The target is tRNA(adenine(34)) deaminase from Haloarcula.

Target sequence: MPVSAFDEFDHEAHMQRAFERARAAVDRSDRPFGSVLVRDDEIVMEASNRVRTESDVRRHPELQLAHRAMRECDSDEPAEIVLYTSTEPCPMCAGGLRYAGLGKVVYSVSSEEMNRFSGHEVSVRSGQILSGVTEVVGPICQ

Starting binder sequence: MSSSSSFTKRAVAFSIELILEEVKANGGTIPEESVEEALDRLLERYGLVDDPEVRKLAEQAKKAARERGR

Predicted starting complex, target first:
Amino acid sequence: MPVSAFDEFDHEAHMQRAFERARAAVDRSDRPFGSVLVRDDEIVMEASNRVRTESDVRRHPELQLAHRAMRECDSDEPAEIVLYTSTEPCPMCAGGLRYAGLGKVVYSVSSEEMNRFSGHEVSVRSGQILSGVTEVVGPICQ
Amino acid sequence: MSSSSSFTKRAVAFSIELILEEVKANGGTIPEESVEEALDRLLERYGLVDDPEVRKLAEQAKKAARERGR
């Protein structure tokens, strides 16, 4: 699903904001993950990981934002929204993003790279789960 | 032109900082060799193997992995 004028968005600025949210999570003693939702080149929502401090596996930033998008956006609006996230969504979050119907996901660190550092071996890639609904773009530095 | 190259370097440096924090927080099932290999692959992918600032961050993350695993 294309997002209008996506190529003209300030991808670097949006990803930098996701990094800032990841750093905020670390400052709170959560794991280093952050995300933003962007529509029409403007950040409309942001979240950081709160899994450890809230003791809740659902508190990945991507899933928080998928949930909020479904509650707060008009029914066809999510298809015009891009998620910028520091790390490729795990299978749980990819499922949430798919059901929320977001237009695109842009990530910086792949799950393959992160799995080597976290010890969580998950062979299912987000693009497999999001296929046909949400375009996956990443790593952004390419 | 330096802005695009500069962002790539900042993004990779930030990714290494995230990795360092994950290694420090992780309770220890990750082999240090896997961390070192993944960091080397990351630097190679983005052409930053010889960048002194990025190498310093990568070595910090590698050191953290060695100390955690021992």

All structures and outcomes here are computed rather than measured, so any statement about binding is a prediction drawn from a modeled interface.

## Design 1: V35L

V35L lengthens a hydrophobic side chain in the binder's second helix. The model cannot place the starting binder reliably on the target, so V35 has no known partners. The design scores about level with the start. Its placement is just as uncertain, and the start remains the working design.

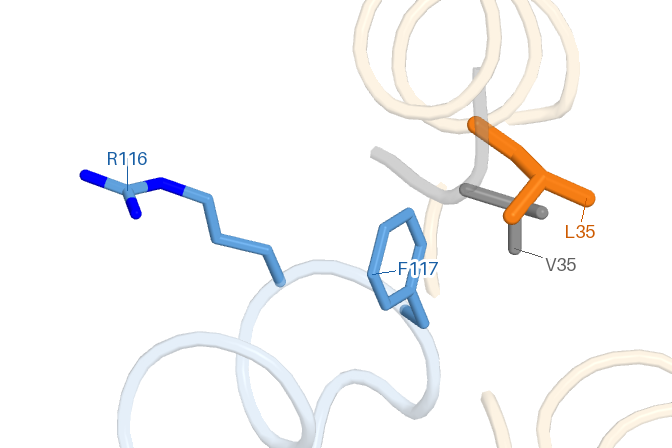
Binder mutation V35L with target R116 and F117, with the old side chain in gray, the new one in orange and target residues in blue. Here and below, any dashes link polar atoms that lie close in one sampled model; the description keeps to bonds found in a majority of the models.

## Design 2: F7V, F14L, R45G

F7V and F14L replace aromatic rings in the binder's first helix, and R45G removes a charged side chain from the second. None of the old residues has dependable contacts. The calculation disfavors this design, and it is dropped. Smaller side chains offer less surface to bury, and glycine tends to weaken helices, but without a settled pose the cause is unclear.

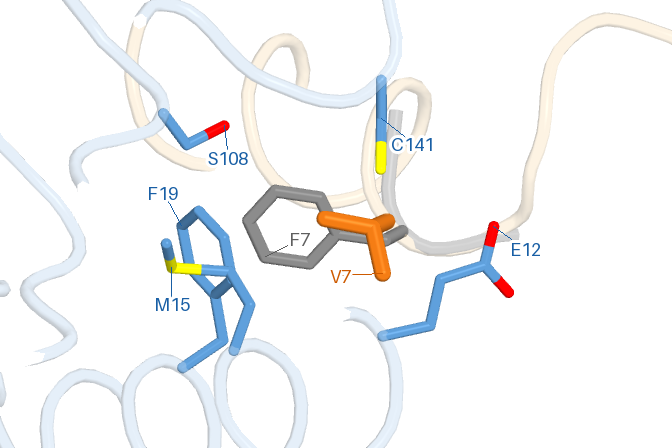
F7V with target E12, M15, F19, S108 and C141, the old binder laid onto the new pose.

## Design 3: Y46L

Y46L exchanges an aromatic residue in the binder's second helix, with no established partners, for an aliphatic one. By the model, the result is less likely to bind, and the start is kept. The ring may be useful here, though there are no trustworthy contacts to show how.

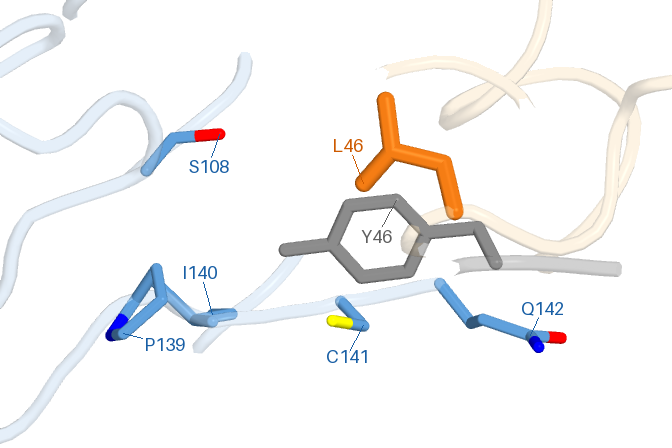
Y46L with target S108, P139, I140, C141 and Q142.

## Design 4: F14M

Binder F14, whose contacts are still undefined, becomes a flexible methionine. The calculation has no real preference between this design and the start, which stays in place. M14 does settle against target F19, a first sign of where this helix can lie.

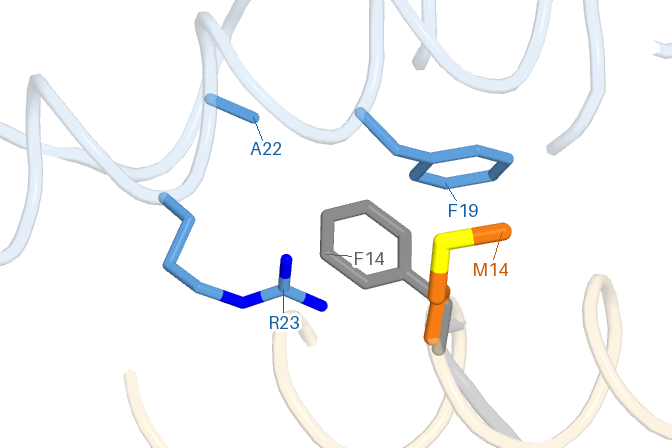
F14M with target F19, A22 and R23.

## Design 5: I19L, E22K, R45Y

I19L reshapes a hydrophobic side chain and E22K reverses a charge, both in the binder's first helix, while R45Y adds a ring to the second. The old residues have no reliable contacts. The combination scores below the working design and is discarded. The pose remains unresolved, and no single mutation can be blamed.

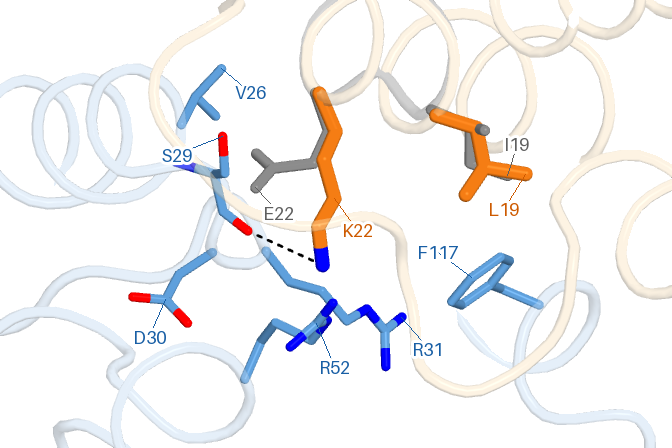
E22K and I19L with target V26, S29, D30, R31, R52 and F117, the old binder laid onto the new pose.

## Design 6: S4L, E21L, E37A

Polar residues turn hydrophobic in the binder's N-terminal loop (S4L), first helix (E21L) and second helix (E37A). What they originally touch is unknown. The design is about as likely to bind as the start, by the model, and is not kept. The added hydrophobic surface does not produce a definite pose.

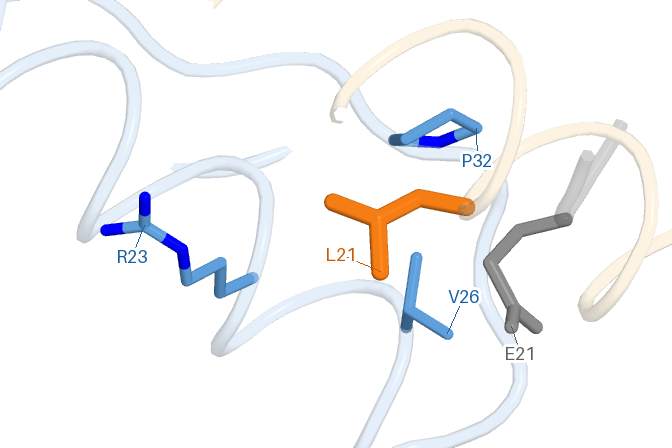
E21L with target R23, V26 and P32.

## Design 7: F14T

F14T puts a small, polar, branched residue in place of the binder's phenylalanine, which has no assigned partner. The design scores on a par with the start, and the working design is unchanged. With the binder still unplaced, this says little about what the position needs.

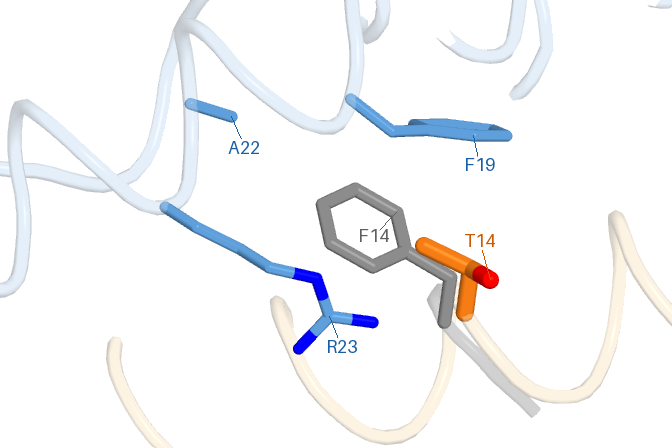
F14T with target F19, A22 and R23.

## Design 8: S15K

S15K replaces a short serine in the binder's first helix, without dependable contacts, with a long, positively charged lysine. The calculation favors it, and it becomes the working design.

The binder now has a well-defined pose, with K15 lying against target V109 and E113 and forming a salt bridge to E113. Lysine probably suits this spot because its hydrocarbon stem can cover the valine while its charged tip reaches the glutamate.

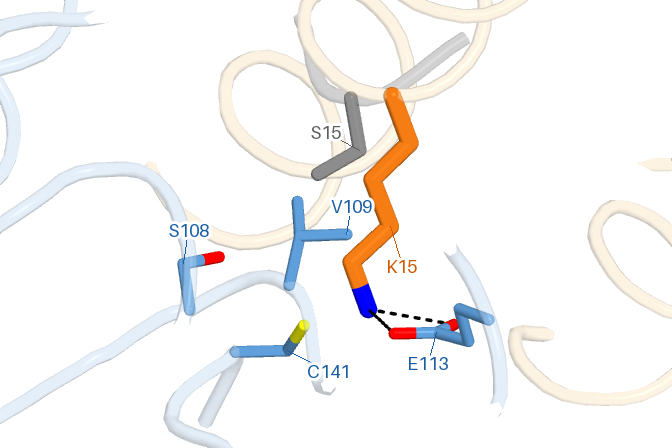
S15K with target S108, V109, E113 and C141.

## Design 9: F7Y, I19L, Y46F

This design combines F7Y, I19L and Y46F. In the working design, binder F7 rests on target E12, M15, Q16, I140 and C141, binder I19 on target F117, and binder Y46 on target C141. The mutant scores about the same and is not carried forward.

Y7 keeps the old contacts and adds a hydrogen bond to the backbone of target I140. L19 stays on target F117, which binder K15 now also touches, and F46 moves to target Q142. These conservative changes may each matter little, or they may cancel.

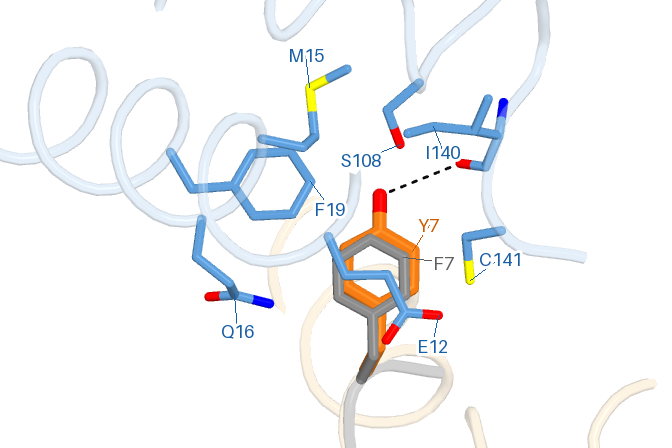
F7Y with target E12, M15, Q16, F19, S108, I140 and C141.

## Design 10: S3Y

S3Y places a large aromatic residue in the binder's N-terminal loop, where serine only grazes target E12. By the model, this design is more likely to bind, and it takes over as the working design.

Y3 packs against target E12, I140 and C141. Nearby, binder M1 reaches target H11, and binder S4 hydrogen bonds to target E12. The ring plausibly covers surface that serine is too short to reach, helping to anchor the loop.

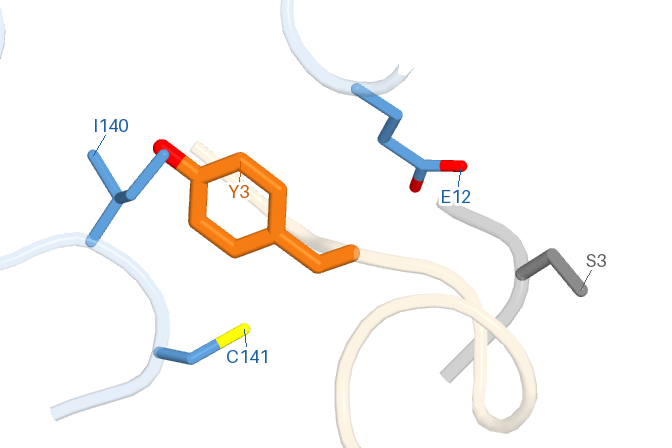
S3Y with target E12, I140 and C141, the old binder laid onto the new pose.

## Design 11: E22V

Binder E22, in the first helix, forms a salt bridge with target R31 and touches target M114. E22V makes it short and uncharged. The design scores below the working design and is set aside.

V22 contacts target F117 and S118 instead, and binder R10 gains a hydrogen bond to target Q16. These apparently do not make up for the lost charge pair. A preference for an acid here would also fit design 5, although E22K is not isolated there.

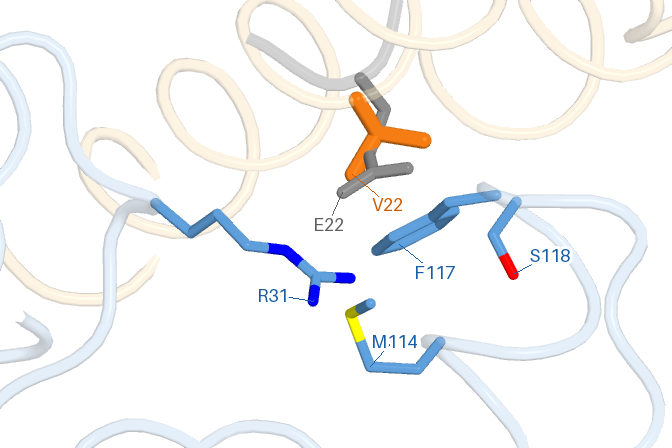
E22V with target R31, M114, F117 and S118.

## Design 12: I19L

I19L now appears alone, at the binder position that sits against target F117. The calculation neither favors nor disfavors it, so isoleucine stays.

L19 meets the same ring, while binder T8 picks up target C141 and binder R10 hydrogen bonds to target Q16. The phenylalanine seems to accept either hydrophobic shape.

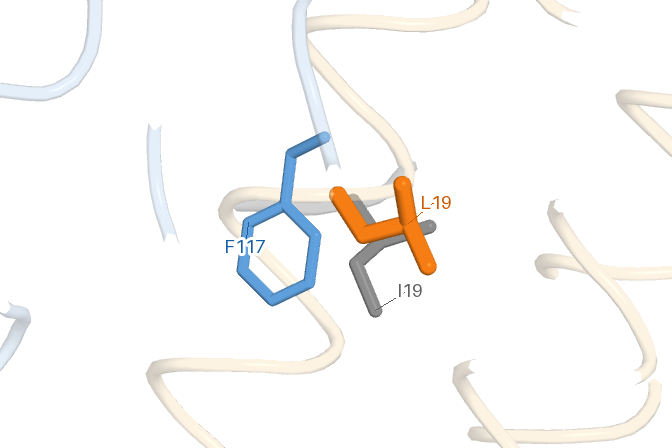
I19L with target F117.

## Design 13: F14E

In the working design, binder F14 spreads across target F19, A22, S86 and V109. F14E replaces the ring with a negative charge. The design is far less likely to bind, by the model, and is dropped.

Of those partners, E14 keeps only F19. Binder A11 loses target F19, binder F7 loses target Q16, and binder L18 shifts from target V109 to F19, although binder K15 gains a backbone hydrogen bond with target S108. In this setting the ring probably fills a largely hydrophobic patch, and the glutamate finds no positive partner to offset the lost packing.

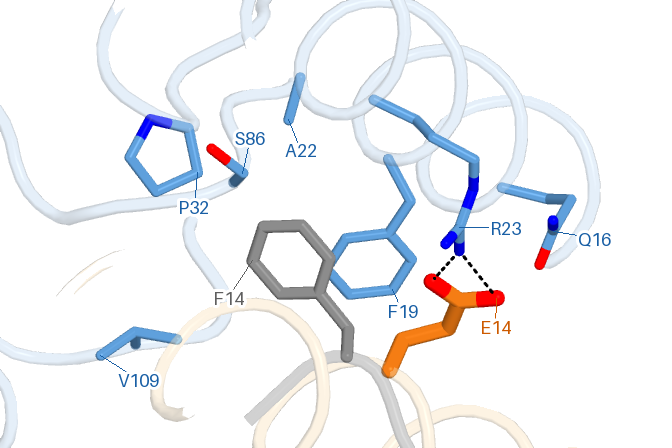
F14E with target Q16, F19, A22, R23, P32, S86 and V109.

## Design 14: S4A, F14L, E17K

S4A alters the binder serine that hydrogen bonds to target E12, F14L shrinks the ring on the target's F19 patch, and E17K reverses the charge paired with target R23. The calculation strongly disfavors the combination, and the working design stands.

The pose shifts. Neither A4 nor K17 holds a steady contact, and L14 retains only target F19. Binder M1 leaves target H11, and binder Y3 leaves target I140 and C141. New contacts, including a salt bridge from binder R10 to target E12, evidently fall short. Lysine near R23 could be repelled, but any of the mutations may contribute.

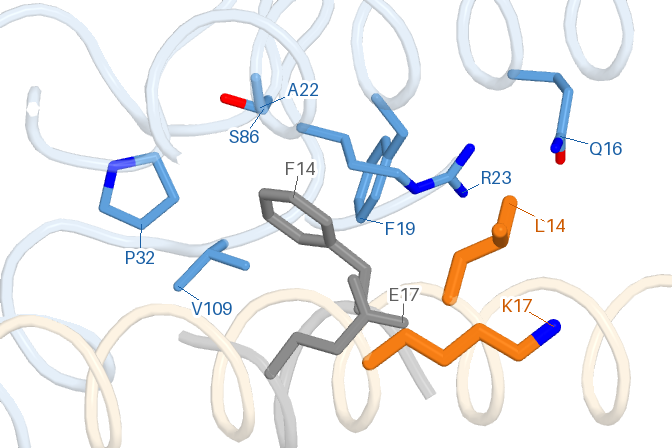
F14L and E17K with target Q16, F19, A22, R23, P32, S86 and V109.

## Design 15: A11N, F14E, I19L

A11N, F14E and I19L all lie in the binder's first helix. Beforehand, A11 touches target F19 and C141, F14 covers target F19, A22, S86 and V109, and I19 rests on target F117. This design scores above the working design and replaces it.

N11 hydrogen bonds to target S108 and stays against C141. E14 touches target F19 and forms a salt bridge with R23, while L19 spans target M114 and F117. Binder R10 pairs with target E12, binder K15 bonds to the backbone of target S108, and binder T8 meets target C141. Binder S4 gives up its hydrogen bonds, and binder F7 loses target M15.

Alone, F14E is strongly disfavored and I19L is neutral, so context matters. Perhaps N11 helps seat the helix so that E14 can reach target R23, but A11N is never tested by itself, and the credit belongs to the combination.

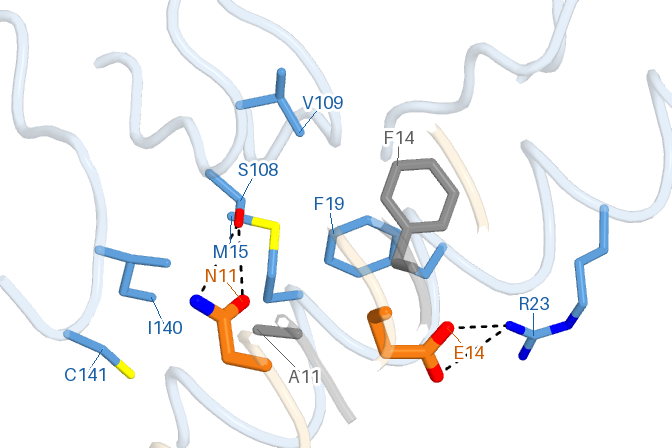
F14E and A11N with target M15, F19, R23, S108, V109, I140 and C141.

## Design 16: L18I

Binder L18 lies against target F19 and P32, and L18I moves its branch closer to the backbone. The model rates the design less likely to bind, so leucine is retained.

I18 keeps both partners and adds target V109. Binder S4 and F7 regain contacts, but binder R10 loses its salt bridge to target E12, and binder E22 loses target F117. The contacts give no clear explanation, though isoleucine's branching may fit this helix less comfortably.

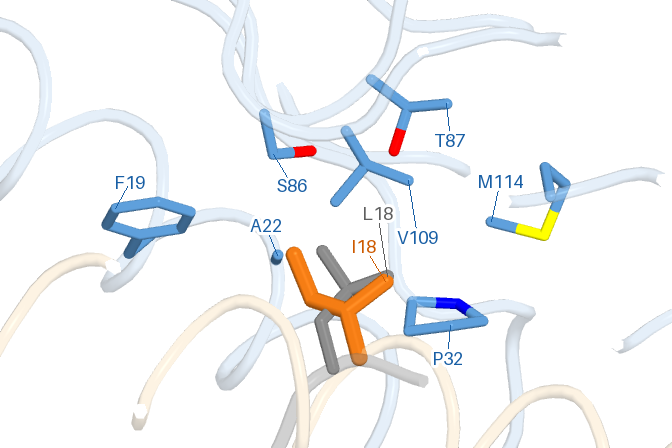
L18I with target F19, A22, P32, S86, T87, V109 and M114.

## What the target wants

The best design overall is design 15, which carries S3Y, A11N, F14E, S15K and I19L. It scores far above the start and has a confidently predicted interface.

Final binder sequence: MSYSSSFTKRNVAEKIELLLEEVKANGGTIPEESVEEALDRLLERYGLVDDPEVRKLAEQAKKAARERGR

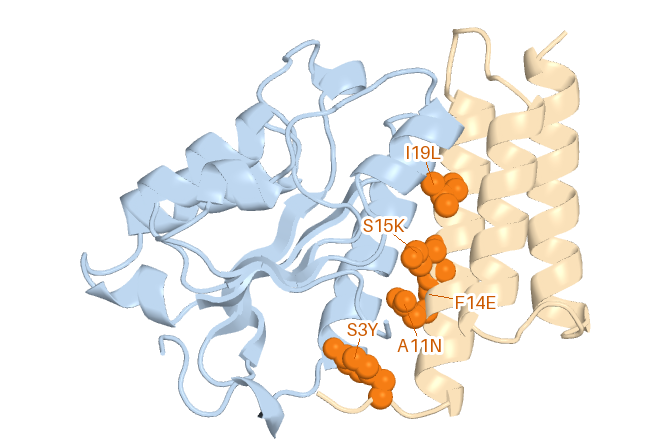
The whole final complex, with the target in pale blue, the binder in pale orange and the side chains that differ from the start as orange spheres.

The predictions favor a binder whose first helix carries most of the interface. The clearest single gains come from lysine at binder position 15, reaching over target V109 to E113, and tyrosine at position 3, which joins binder F7 against target I140 and C141.

Hydrophobic target surfaces are matched by hydrophobic side chains. Leucine is preferred to isoleucine at binder position 18, against target F19 and P32. Either serves at position 19, which surrounds target F117 together with binder V23, V35, A38 and L39. Binder Y46 lies on target C141 and Q142, and the limited evidence there favors keeping a ring.

Complementary charges complete the modeled interface, with binder E22 facing target R31, binder R10 facing target E12, and binder E37 facing target R116. Binder position 14 works either as phenylalanine on the target's F19 patch or, alongside N11 and L19, as glutamate paired with target R23.

The calculations argue against removing the acid at binder position 22, and against replacing F14 with a charge that has no partner. They also disfavor making S4A, F14L and E17K together, which leaves target R23 without binder E17 and displaces the N-terminal loop.